Target, a methyltransferase from Methanoculleus (possibly a single domain of it): MLMVTVICFLDNPKVAFREVKRVLLPQGTLVIGFIEREGRIARRYLEERGKHRFLSRARFYSYDEVLGYLRDTGFRELHVESHVGFCVIASQKI

Starting design, an 89-residue minibinder: SEEEIEETMRFILRIADRFRDEVEIQLVIADVEPGLMFFRIRAPRDFNPEKIVDYVRSLAPNAEVEVRREPGEDDDEDVLFLRIRLRRN

Co-folded model of the target and the binder:
Amino acid sequence: MLMVTVICFLDNPKVAFREVKRVLLPQGTLVIGFIEREGRIARRYLEERGKHRFLSRARFYSYDEVLGYLRDTGFRELHVESHVGFCVIASQKI
Amino acid sequence: SEEEIEETMRFILRIADRFRDEVEIQLVIADVEPGLMFFRIRAPRDFNPEKIVDYVRSLAPNAEVEVRREPGEDDDEDVLFLRIRLRRN
Repeated sequence: MLMVTVICFLDNPKVAFREVKRVLLPQGTLVIGFIEREGRIARRYLEERGKHRFLSRARFYSYDEVLGYLRDTGFRELHVESHVGFCVIASQKI
Repeated sequence: SEEEIEETMRFILRIADRFRDEVEIQLVIADVEPGLMFFRIRAPRDFNPEKIVDYVRSLAPNAEVEVRREPGEDDDEDVLFLRIRLRRN
């Protein structure tokens, strides 16, 4: 049940972030991992798939978009790590 | 704790790095304190998800791991939903 609930929201990250905030403990910590739209992974996908250029941009997130989602749902950024176009952001519930 | 945050970030990055040429890990959401993680992964239809499960268990032998496969948008790809619960202590 829990896996199904969160999985349904993974297609809409803003909704998923809101649900996670609702259940986190006070001062709870959230980590988000995603493929950077401007990174090497996303660029390779665009080069290899050609026909999916617009769809590929729609499926990848920029760093600024994820920060926006976090701020809109009441999280503050703590740490950021990125490796070969995959970004991980740690944040804390305000 | 800071240690739990670092553990979680490293865990996610190791999985992403190990499979970056085999699957597309599109989104990870992790609730750090209980050690609960969710992955949305786009994978070739012939990808064996037990490869990910086995790797996760090599990193965290006591972790609870669930995987669910659903059809993707392309006819040669599926979406994998991976749930991991780390057991601390």

The site was largely hydrophobic. The binder's first strand made backbone hydrogen bonds with target Val31 and Gly33, and its first helix lay across target Val31, Phe86 and Val88. Binder Phe38 and Phe81 met the target's N-terminal helix, while acidic side chains reached target Arg44 and Arg49. All structures were predicted, and every statement about binding was inferred from them rather than measured.

The first variant, R20K/D31Q, left predicted binding about the same as in the starting design, which remained the baseline. In the binder's first helix, Arg20 had hydrogen-bonded through its backbone to target Arg44 and rested against target Val84, whereas lysine found no steady partner. Glutamine at loop position 31 kept the contact with target Leu24 and added target Leu2.

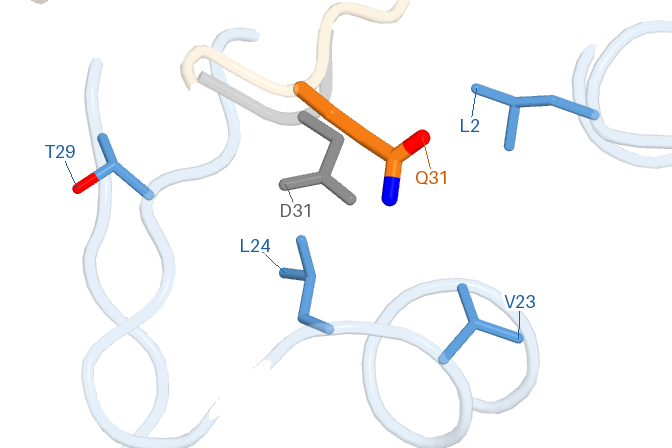
D31Q, with the old side chain in gray, the new one in orange, and target Leu2, Val23, Leu24 and Thr29 in blue. Here and below, any dashes link polar atoms that lie close in one sampled model; the discussion ignores those that don't recur across predictions.

I5T/E33R made no appreciable difference to the modelled interaction. Binder Ile5 and Glu33 had both leaned on target Thr29, the glutamate also hydrogen-bonding to it. Their replacements only grazed the target, which suggested that these contacts were dispensable in this background.

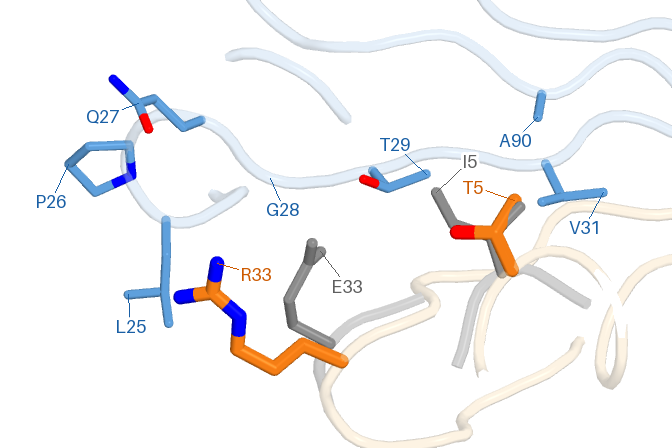
I5T/E33R beside target Leu25, Pro26, Thr29, Val31 and Ala90.

With L13Y/E33R, predicted binding was essentially unchanged. Tyrosine at helix position 13 kept leucine's contacts with target Glu81 and Val88, reached target His83, and hydrogen-bonded to the backbone of target Glu81 and Phe86. Binder Arg33 met target Leu25. Lost packing at binder Met9 and Ala16 may have offset these gains.

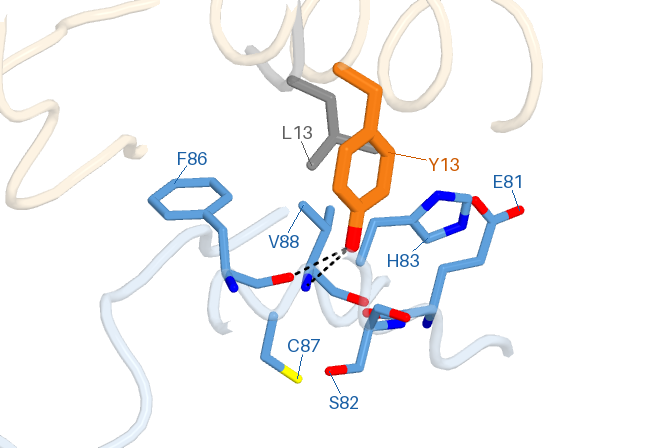
L13Y among target Glu81, His83, Phe86 and Val88.

E66D was predicted to have little effect on binding. Neither acidic side chain made steady contact with the target from this position on the binder's third strand.

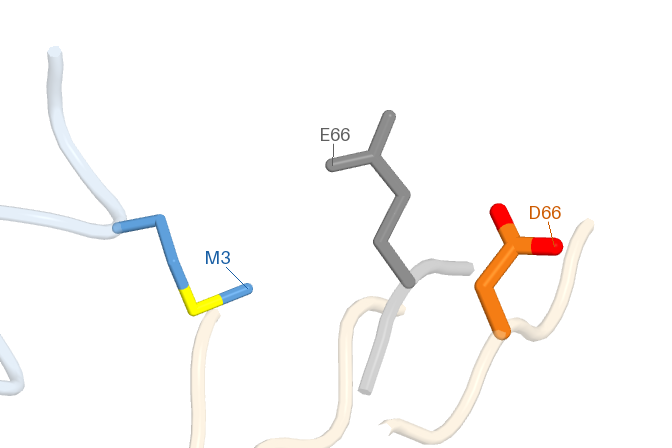
E66D, shown with target Met3.

V23G/P44K was predicted to strengthen binding and became the baseline. Neither position, on the binder's first and second strands respectively, held a steady target contact before or after. Elsewhere, binder Leu13 gained packing against target His83, and binder Glu24 against target Ile41. Adding glycine and removing proline both free the backbone and may have let the sheet settle, but neither mutation was tested alone.

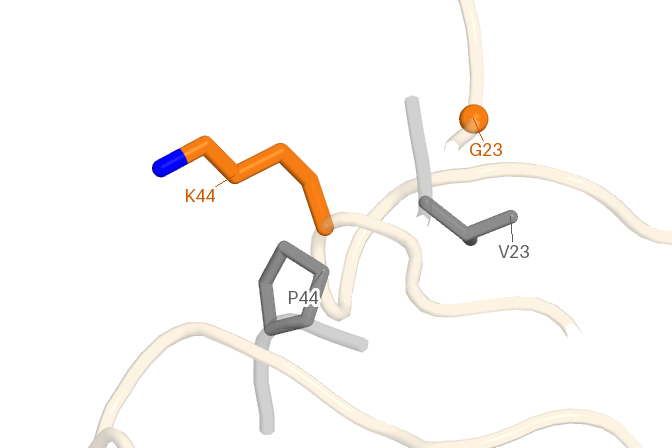
V23G/P44K, with no target residue close enough to draw.

For L13T/V28N, predicted binding was far weaker, and the binder could not be placed reliably. Binder Leu13 had covered target Glu81, His83 and Val88, while binder Val28 had paired its backbone with target Gly33. Threonine offers less hydrophobic reach and asparagine suits strands less well than valine, so either could have been responsible.

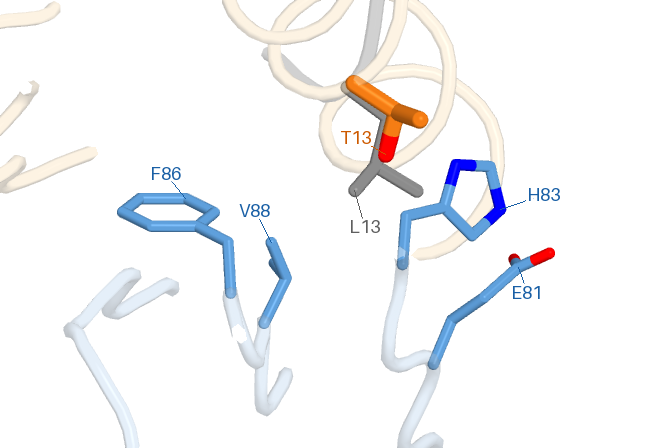
L13T laid onto the earlier pose, with target Glu81, His83, Phe86 and Val88.

The modelled interaction got much weaker with A16F/F81L, and no dependable binding arrangement emerged. Ala16 in the binder's helix had sat against target Phe86, where a large ring might not fit. Phe81 on its fourth strand had covered target Met3, Val6 and Ile7, a patch that leucine might fill less well. The two effects could not be separated.

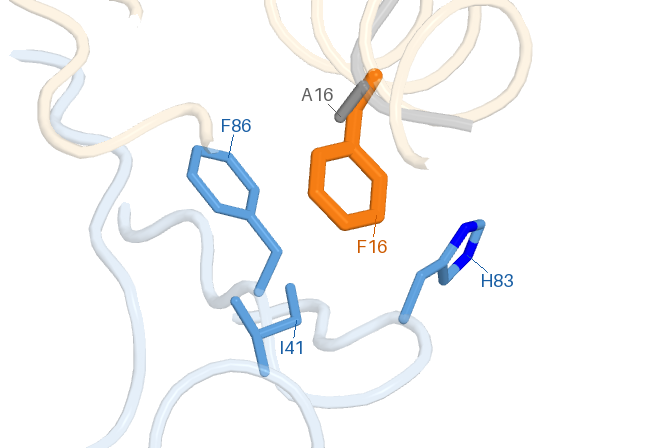
A16F laid onto the earlier pose, near target Ile41, His83 and Phe86.

R68Y left predicted binding level with the baseline. Arginine on the binder's third strand had only brushed target Met3, and tyrosine made no lasting contact. New packing of binder Asp17 against target His83 and binder Leu36 against target Leu2 brought no clear benefit.

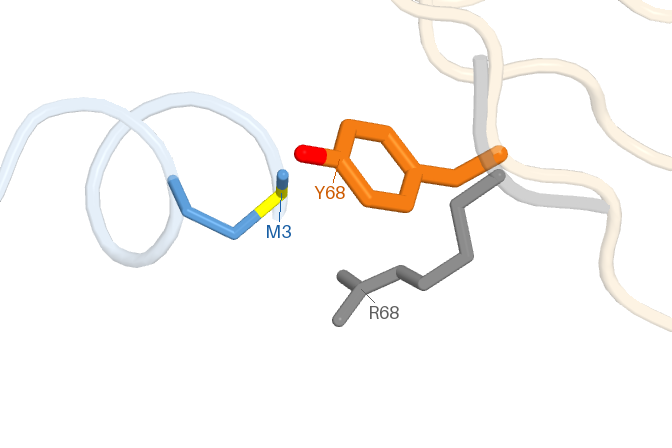
R68Y, shown with target Met3.

Predicted binding held steady with E6Q/D31N. Helix position 6 only skimmed target His79 with either side chain. Binder Asn31 stayed against target Val31 and added a hydrogen bond to target Thr29, perhaps worth little because water competes for such bonds.

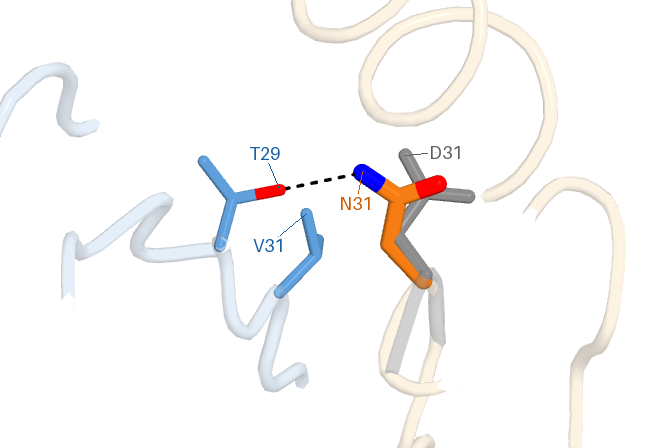
D31N next to target Thr29 and Val31.

R42F was predicted to diminish binding. Arginine on the binder's second strand had lain against target Tyr45, whereas phenylalanine met target Leu55. Although some new packing appeared elsewhere, binder Leu13 lost target Glu81 and His83, and binder Glu24 lost target Ile41. The new hydrophobic contact seemed to come at a cost to the wider fit.

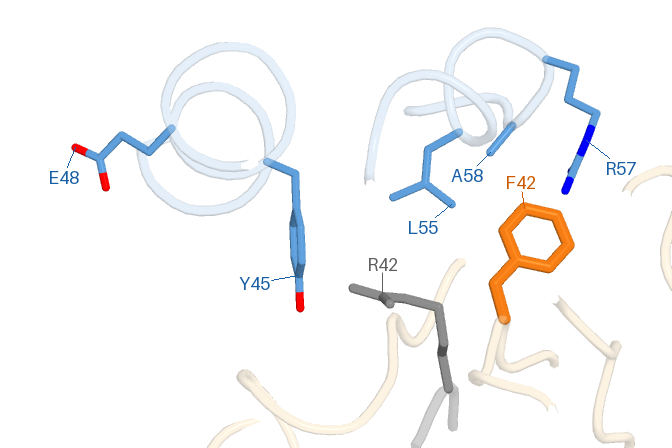
R42F with target Tyr45, Glu48, Leu55, Arg57 and Ala58.

With L27A, predicted binding was improved, and this variant became the baseline. Leucine on the binder's first strand had contacted target Val6, Phe9 and Ile32, while alanine sat against target Phe9 and Leu10. Binder Val28 gained packing against target Gly33, binder Ile29 reached target Phe9, and binder Arg40 hydrogen-bonded to the backbone of target Ile7. A few other contacts were lost, but the smaller side chain plausibly let the strand seat more closely.

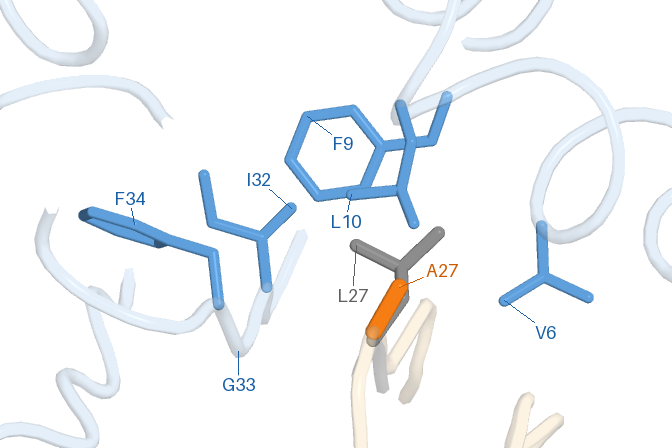
L27A among target Val6, Phe9, Leu10, Ile32 and Gly33.

I5T/E22R was predicted to weaken binding sharply. Helix position 5 lost its contact with target Thr29, and position 22 had no steady partner either way. The binder shifted, separating its Thr8, Leu13 and Ala27 from target Val31, His83 and Phe9, respectively. I5T had been tolerated in an earlier background, so the charge reversal at 22 or the combination may have mattered, but the contacts did not settle this.

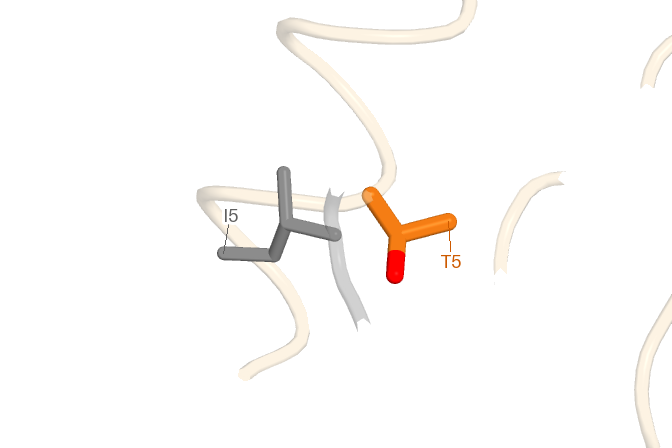
I5T with the old binder laid onto the new pose and no target residue near enough to draw.

Predicted binding was greatly reduced by L13A/F39L, which left the binder's placement uncertain. Alanine probably could not span target Glu81, His83 and Val88 as leucine had. Phe39 on the binder's second strand had scarcely reached target Val6, although replacing it could have disturbed the binder's own fold.

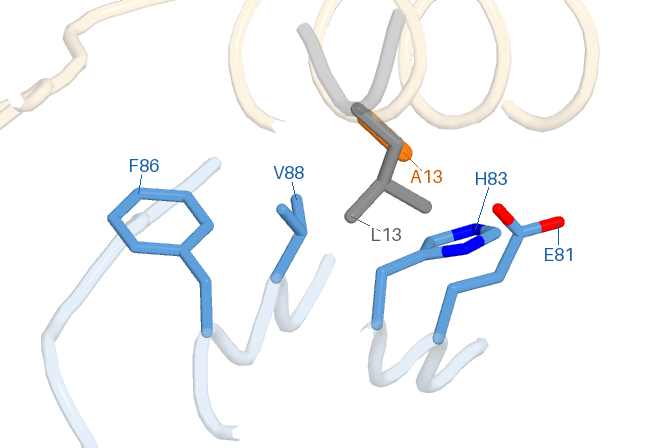
L13A with target Glu81, His83, Phe86 and Val88.

D76E left the modelled interaction much as it was. This binder loop position had no steady target contact with either residue, and nearby binder Asp74 lost its packing against target Arg49 at no evident cost.

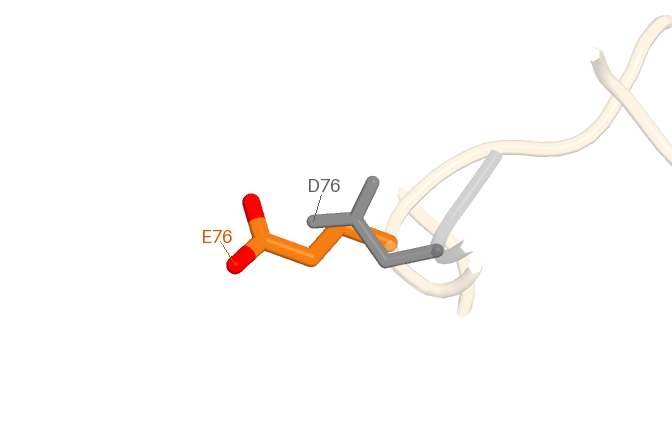
D76E, with no target residue within drawing range.

E24V/I29S made predicted binding far weaker, with no trustworthy model of the complex. Binder Glu24 had rested against target Ile41 and formed a salt bridge with target Arg44, while binder Ile29 had packed against target Thr5, Val6 and Phe9. The first strand thus lost a charge and a hydrophobic side chain together, and either loss could have contributed.

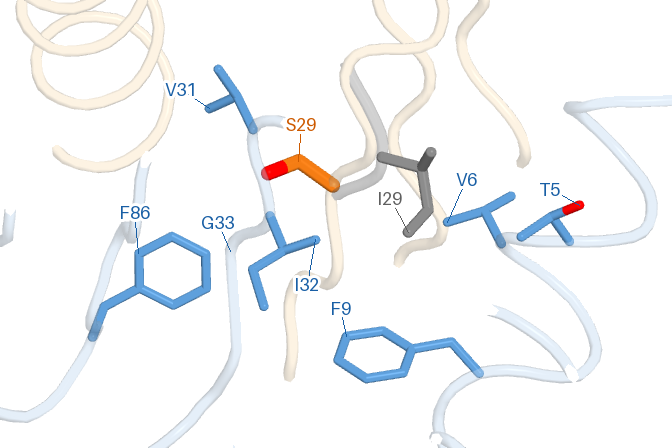
I29S laid onto the earlier pose, with target Thr5, Val6, Phe9 and Ile32.

E33R on its own produced no real change in predicted binding. In this baseline, the loop glutamate had no steady target partner. Arginine reached target Leu25, and the gains and losses in packing elsewhere appeared to balance.

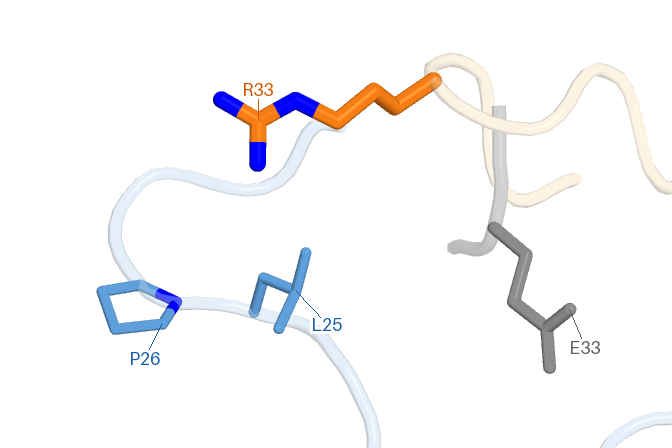
E33R near target Leu25 and Pro26, with the old binder laid onto the new pose.

After E24D/D31N, predicted binding remained comparable to the baseline. Binder Asp24 kept the salt bridge to target Arg44 but gave up the packing against target Ile41, suggesting that charge mattered more than length here. Binder Asn31 again hydrogen-bonded to target Thr29.

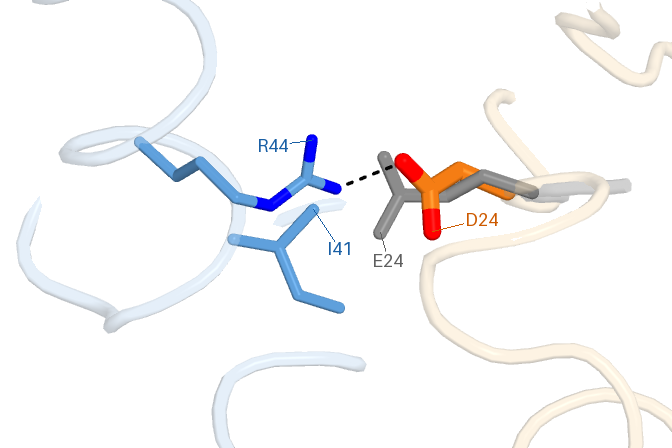
E24D beside target Ile41 and Arg44.

The best design carried V23G/L27A/P44K, with a confidently modelled interface and stronger predicted binding than the start: SEEEIEETMRFILRIADRFRDEGEIQAVIADVEPGLMFFRIRAKRDFNPEKIVDYVRSLAPNAEVEVRREPGEDDDEDVLFLRIRLRRN

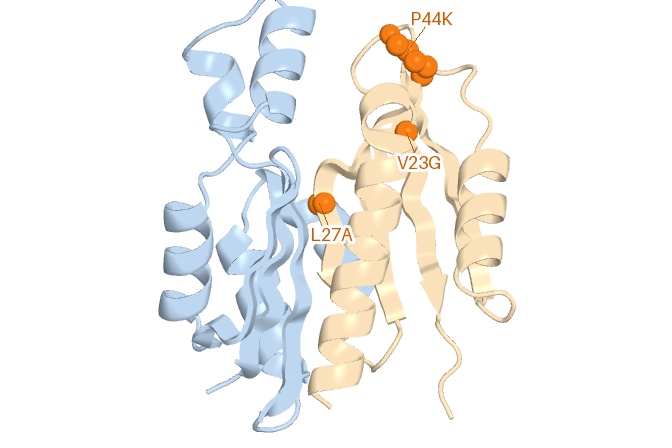
The final complex, with the target in pale blue, the binder in pale orange, and the side chains changed by V23G/L27A/P44K as orange spheres.

Overall, the predictions favored a binder strand whose Val28 and Ala30 paired with the backbone of target Gly33 and Val31. Along it, a small side chain at 27 and a hydrophobic one at 29 faced the target's N-terminal helix, which binder Phe38 and Phe81 also covered. The binder's helix supplied Met9, Ile12 and a large residue at 13 around target Val88, with small Ala16 against target Phe86. Acidic residues at binder positions 21 and 24 met target Arg44, and those at 74 and 77 met target Arg49. Binder Gly23 and Lys44 helped as a pair, apparently indirectly.

Extra hydrogen bonds from binder positions 13 and 31 brought no predicted gain, and arginine was preferred to phenylalanine at 42. The predictions also argued against shrinking binder residue 13, enlarging 16, trimming 39 or 81, making 28 or 29 polar, removing the charge at 24, or combining I5T with E22R, although each of these cautions rested on paired mutations.